# Side-chain swaps in a nanobody against a DUF2384 protein

The target is a DUF2384 domain-containing protein from Actinomycetes.

Target sequence: MPKAQEFLDADQVIKASLNALGEAIDSIHSPLPPAFARAIQAERNLHLQIDAEFGLLTSTEAGLRMGSRSRTPRNLASSARLAGRLLAIVRGNSAYYPAFQFGSDGQPLLVVKQLRKLAQDSHWSERGVIEWLMSPTTYLNDQRPVDRLASDPKSVIEAAELAWNASW

Starting nanobody: QVQLQESGGGLVQAGGSLRLSCAASGSTDSVFIMGWYRQAPGKEREFVAGIKSDGDTYYADSVKGRFTISRDNDTVYLQMNSLKPEDTAVYYCAAAGLSDSPGFTYRIYWGQGTQVTVSS

Every binding outcome here is computed from a predicted structure, and nothing is measured.

## Round 1

The F32->M/D100->I/Y106->R variant's predicted affinity is far below that of the starting design, our first running best. Originally, binder F32 rests against target A39, I40, E43 and R127, binder D100 hydrogen-bonds to target S94 and Y96, and binder Y106 covers target L32 and I40. The variant cannot be placed reliably, so we can only infer that it misses the two rings or the polar bonds.

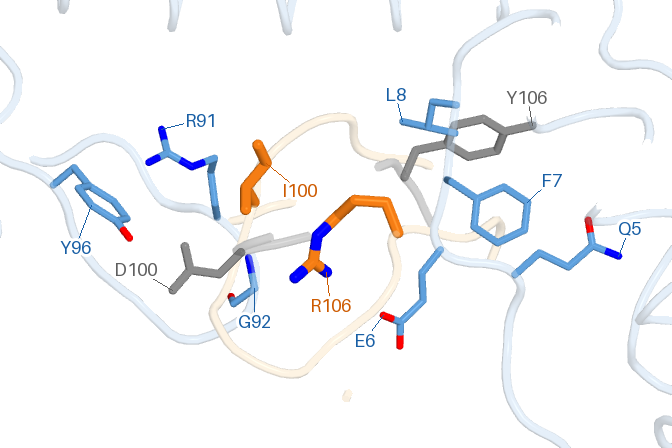
Y106->R and D100->I are laid onto the earlier pose near target E6, R91 and Y96, with old side chains gray, new ones orange and target residues blue. Here and below, any dashes link polar atoms that lie close in one sampled model; the text counts only contacts that most of the models share.

## Round 2

With S27->Y/D29->Y/D100->Y, modelled association is strongly disfavored relative to the running best. Binder S27 normally hydrogen-bonds to target N93, and binder D29 forms a salt bridge with target R81. Bulky tyrosines may disrupt these links and those of binder D100, but no dependable pose emerges to show it.

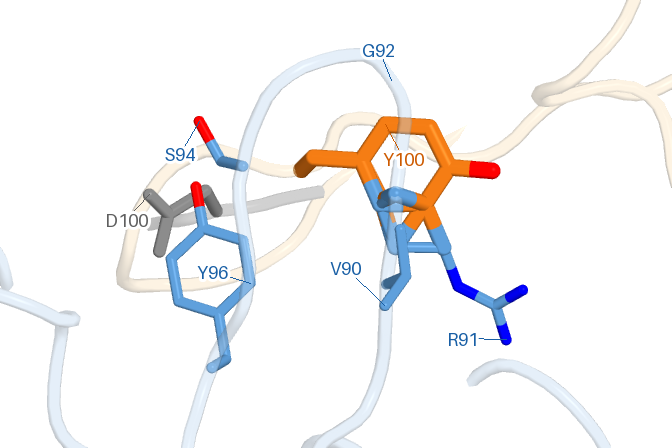
D100->Y is shown beside target R91, S94 and Y96.

## Round 3

The D100->T/Y106->W/R107->V variant is predicted to bind far less tightly than the running best. Threonine removes the carboxylate facing target S94, and tryptophan enlarges the ring against target L32 and I40. Binder R107 has no steady partner here, making the other swaps likelier suspects, though the new pose is uncertain.

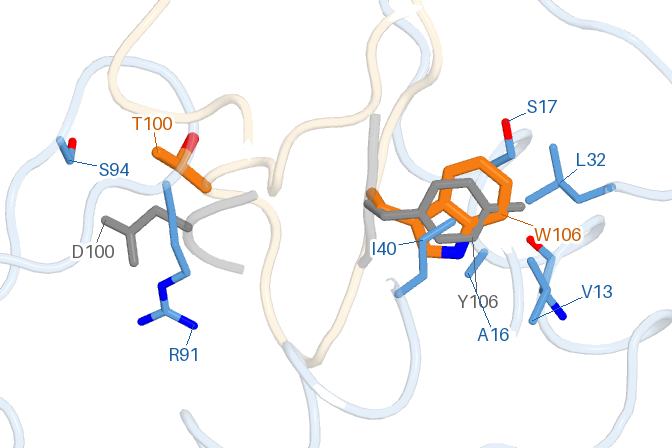
Y106->W and D100->T appear with target L32, I40, R91 and S94.

## Round 4

The computed consequence of S99->K/Y106->K/R107->M is greatly weakened binding. In the running best, binder S99 only grazes target R91 and G92, so Y106 is the one substantial contact swapped. Charged lysine probably suits its nonpolar partners, target L32 and I40, poorly, although the variant has no trustworthy placement.

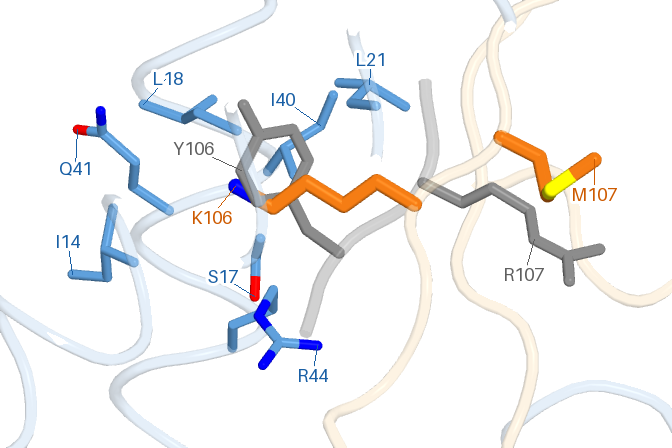
Y106->K and R107->M appear with target L21, I40 and R44.

## Round 5

Predicted affinity improves after I33->V/L98->F/S101->G, and all three swaps enter the running best. In CDR1, V33 keeps the contact with target F36 and adds target A39. In CDR3, F98 keeps leucine's partners, target E43, R44, H47 and R91, and its backbone hydrogen bond to target G92. Binder position 101 has no steady contact before or after.

The pose also shifts. Binder F47 gains target A35, while binder S30 loses target R91. Binder D100 trades target R91 and Y96 for packing on target G92 and a hydrogen bond to the target N93 backbone. A flat ring may fit well among the long side chains around F98, but no single swap can take the credit.

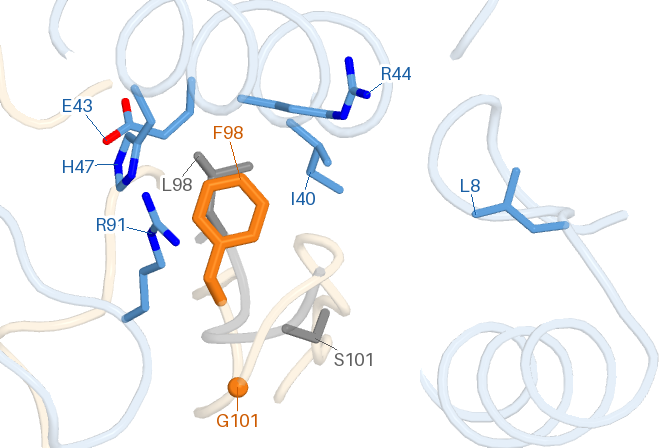
L98->F and S101->G appear with target E43, R44, H47 and R91.

## Round 6

The S30->P/F98->Y/D100->L variant's expected affinity is far lower than the running best's. Proline constrains the binder backbone beside target G92, and tyrosine adds a hydroxyl at the closely packed position 98. Leucine's side chain cannot reproduce aspartate's hydrogen bonds to target N93 and S94. Without a reliable pose, any of these could be responsible.

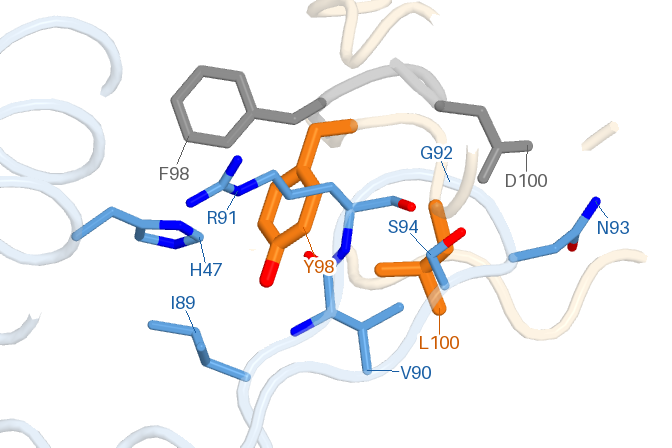
F98->Y and D100->L are laid onto the earlier pose near target H47, R91, N93 and S94.

## Round 7

For the binder carrying F98->I/D100->I/F104->D, predicted association is heavily disfavored. In the running best, binder F98 and F104 share target R44, H47 and R91, and F104 also reaches target L48. Aspartate might seem suited to arginines, but they also offer flat faces and hydrocarbon stems for rings to lie against. Losing that packing plausibly hurts, though the variant's placement is unresolved.

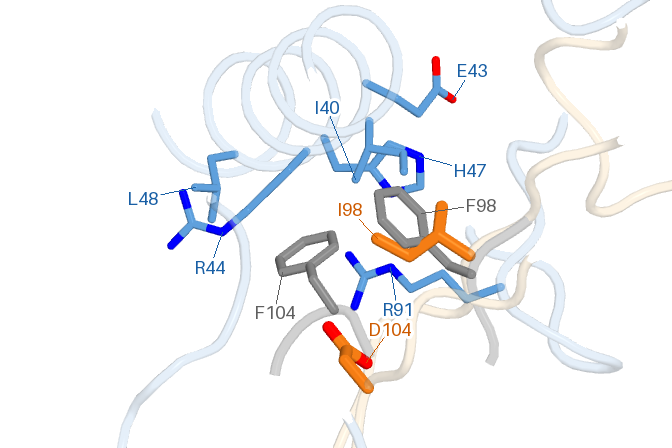
F98->I and F104->D are laid onto the earlier pose near target R44, H47, L48 and R91.

## Round 8

The M34->E/D100->E/R107->S variant is modelled to bind much less tightly than the running best. Binder E100 keeps the hydrogen bond to the target N93 backbone but loses those to target S94, suggesting that length matters even when charge is preserved. Binder position 34 still only brushes target F36, and 107 stays unengaged. Position 34 usually points into a nanobody's core, so a charge there may also strain the fold.

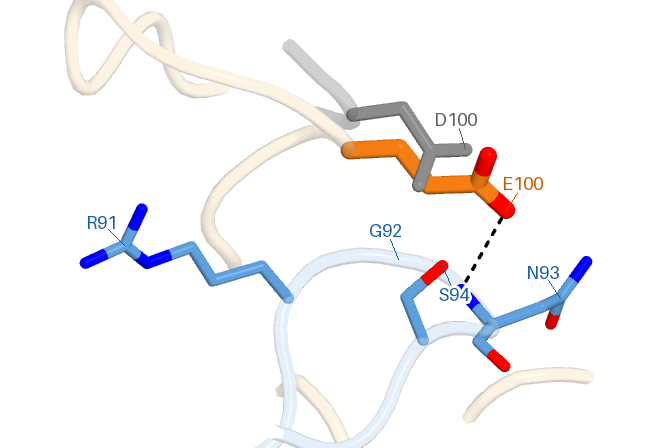
D100->E is shown near target G92, N93 and S94, with the old binder laid onto the new pose.

## Round 9

The predicted consequence of S30->D/Y58->R/F98->Y is sharply weakened binding. The swaps put charges where neutral binder residues meet target G92 and A35, and again add a hydroxyl to the ring beside target H47. Burying polar groups without partners could be costly, but there is no convincing pose to confirm it.

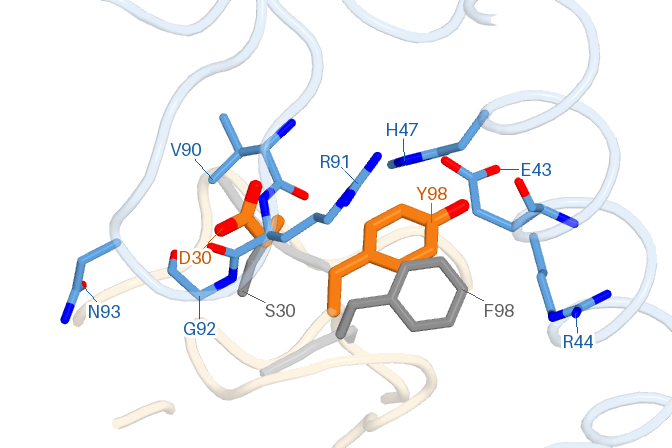
F98->Y and S30->D are laid onto the earlier pose near target E43, H47, R91 and G92.

## Round 10

Computed affinity after V33->Y/R107->G/I108->V is greatly reduced. Beforehand, binder V33 fits against target F36 and A39, binder I108 only skims target F36 and I40, and binder R107 has no steady partner. Crowding by tyrosine is a reasonable guess, since the variant offers no reliable structure to inspect.

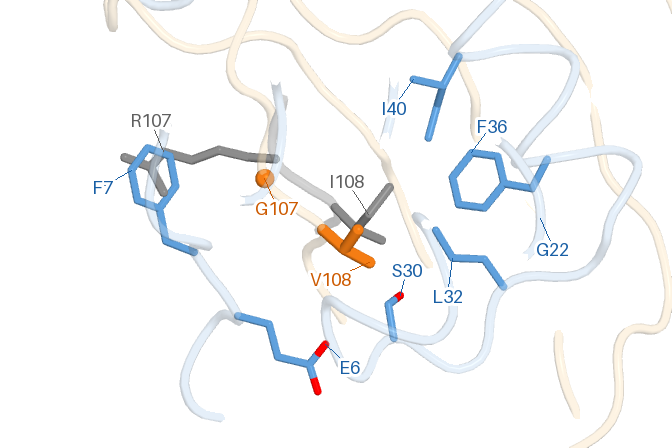
I108->V and R107->G appear with target E6, L32, F36 and I40.

## Round 11

Y58->F/A96->V/S99->L leaves the nanobody a stronger predicted binder, and all three swaps are carried forward. In CDR2, F58 sheds a hydroxyl, keeps target A35 and gains target F36. In CDR3, V96 reaches target I40 as well as F36, while L99, like the serine before it, hardly meets target R91 and G92.

The pose shifts, and binder D100 stops packing against target N93, though their hydrogen bond remains. Fuller coverage of the nonpolar helix face probably explains the gain, but the swaps are not tested separately.

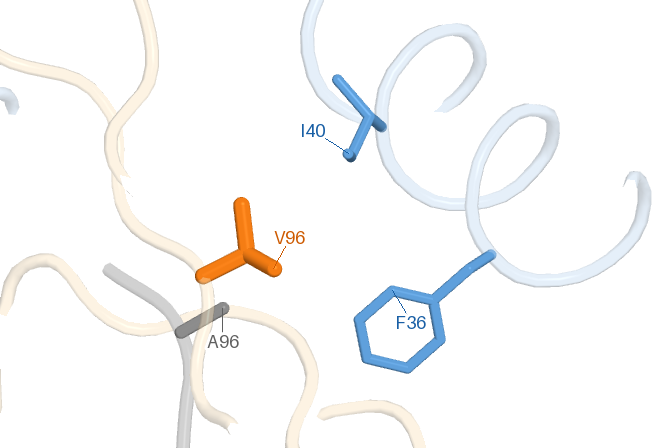
A96->V is shown against target F36 and I40.

## Round 12

The F32->W/F58->W/I108->V variant's modelled affinity falls far below the new running best's. Before the swaps, binder F32 lies on target I40 and E43, binder F58 on target A35 and F36, and binder I108 on target L32. The tryptophans may be too large and the valine too short, although the resulting pose is uncertain.

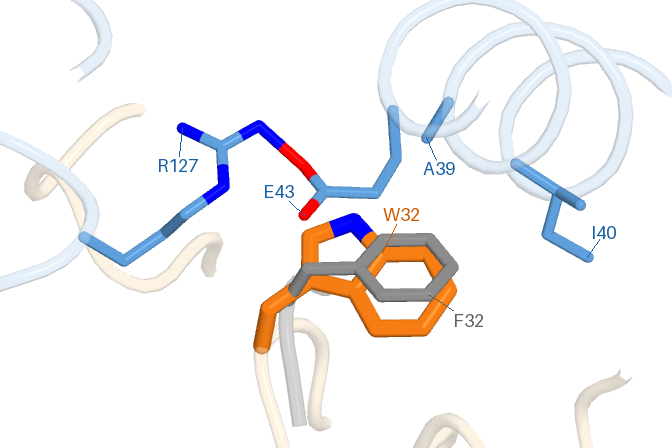
F32->W is shown with target A39, I40, E43 and R127.

## Round 13

With V31->I/F58->I/L99->R, computed association is disfavored relative to the running best. Binder I58 loses target F36 and scarcely reaches target A35. Binder position 31 remains out of steady contact and 99 remains peripheral, while a pose shift costs binder S53 its packing against target R127. The missing ring at 58 is the most plausible cause.

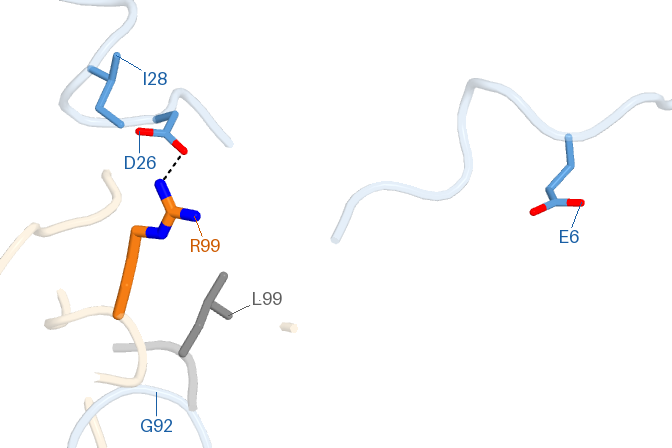
L99->R is shown with target E6, D26, I28 and G92.

## Round 14

The S27->T/D29->N/Y109->A variant is expected to bind far less tightly than the running best. Binder T27 loses the hydrogen bond to target N93, and neutral N29 keeps target V90 but loses the salt bridge to target R81. Binder position 109 has no steady contact either way. The shifted pose restores binder D100's packing against target N93, apparently too little to offset two lost polar links.

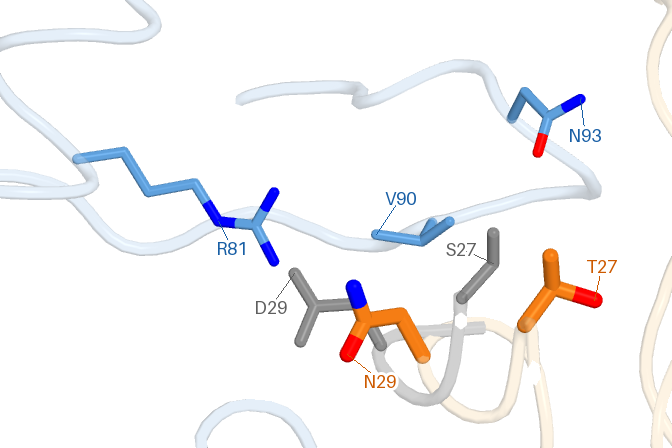
D29->N and S27->T appear with target R81, V90 and N93.

## Round 15

The modelled consequence of F32->W/D100->L/R107->A is much weaker binding. In this running best, binder R107 forms a salt bridge with target E6, which alanine cannot make. The other swaps add bulk beside target I40 and E43 and remove the carboxylate bonded to target N93 and S94. All three may contribute, and the variant has no dependable pose.

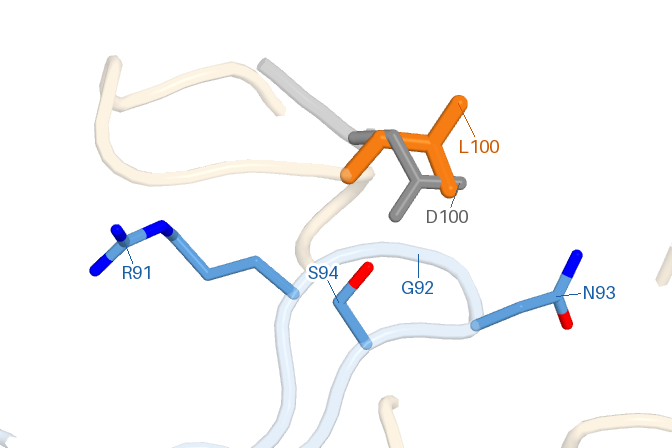
D100->L is laid onto the earlier pose near target G92, N93 and S94.

## Round 16

Predicted affinity after V31->I/F98->W/D100->S is reduced. Binder W98 keeps its backbone bond to target G92 but exchanges target H47 for I40. Binder S100 still bonds to the target N93 backbone while losing target G92 and S94, and binder I31 makes no steady contact. Binder S27 and S30 also lose target N93 and G92, respectively. The replacements seem to preserve only part of the hold on this target loop.

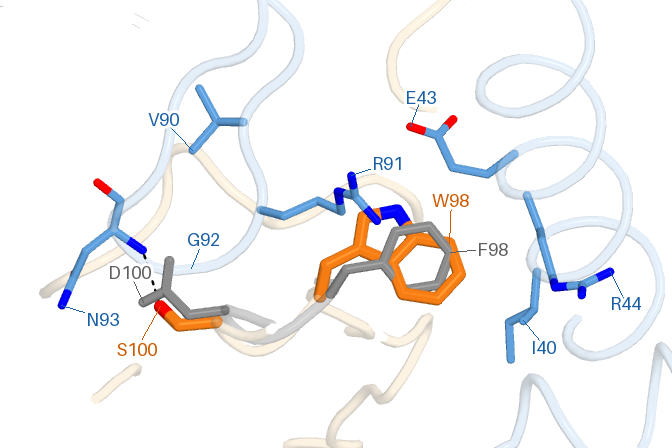
F98->W and D100->S appear with target I40, R44, G92 and N93.

## Round 17

F32->W/F58->E/D100->N leaves the nanobody a far weaker predicted binder. Glutamate puts a charge where a ring meets nonpolar target A35 and F36, and tryptophan again adds bulk near target I40. Asparagine keeps aspartate's shape beside target N93 and S94 but lacks its charge. With three swaps and no reliable placement, the cause stays open.

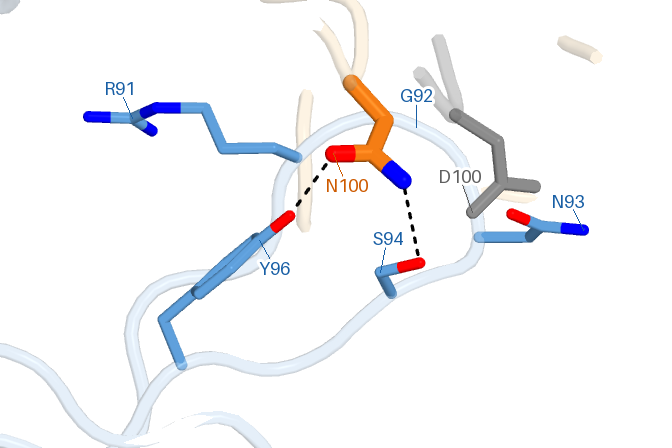
D100->N is shown with target G92, N93, S94 and Y96.

## Round 18

The F32->R/D54->T/I108->V variant's computed affinity is far lower than the running best's. Binder R32 gains a salt bridge to target E43 and a hydrogen bond to the target V90 backbone, but it leaves target I40 and sits near positively charged target R127. Binder T54 removes a like-charge pairing with target E131 and meets target G128 instead. Binder V108 loses target L32.

As the pose shifts, binder F98 trades target H47 for I40, the binder G101 backbone bonds to target R91, and binder S30 loses target V90. The new polar bonds apparently cannot repay the lost packing and new repulsion.

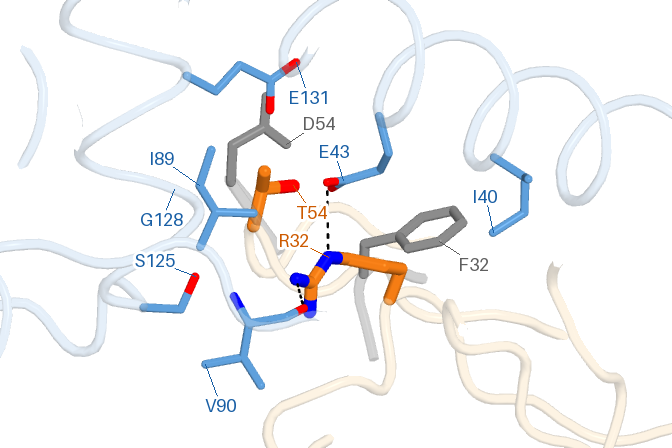
F32->R and D54->T appear with target I40, E43, V90, G128 and E131.

## The final design

The overall best comes from round 11 and carries I33->V/Y58->F/A96->V/L98->F/S99->L/S101->G. It is predicted to bind far better than the start, with moderate confidence in the modelled interface.

Final sequence: QVQLQESGGGLVQAGGSLRLSCAASGSTDSVFVMGWYRQAPGKEREFVAGIKSDGDTFYADSVKGRFTISRDNDTVYLQMNSLKPEDTAVYYCAAVGFLDGPGFTYRIYWGQGTQVTVSS

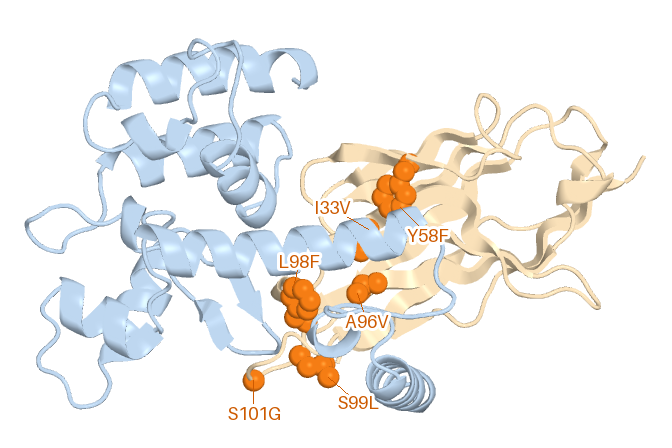
The final complex shows the target in pale blue and the binder in pale orange, with side chains that differ from the start as orange spheres.

## What this target wants

The predictions favor closely fitted nonpolar side chains on the target helix bearing A35, F36, A39 and I40. Binder V33 and V96 supply compact ones, F32, F58 and Y106 supply rings, and framework Y37 and F47 extend the cover to target P33. They also favor phenylalanines at binder 98 and 104, against target R44, H47 and R91.

Around this core, the favored design pairs binder D100 with target N93 and S94, binder S27 with target N93, binder D29 with target R81, and binder R107 with target E6. Every variant replacing D100 is predicted to bind worse, even with glutamate or asparagine.

The predictions argue against tryptophan at binder 32, 58, 98 or 106, tyrosine at 33 or 98, charges in place of the packing rings, and shortening I108 beside target L32. Because swaps always come in threes, each preference is an inference, and L99 and G101 may simply be passengers.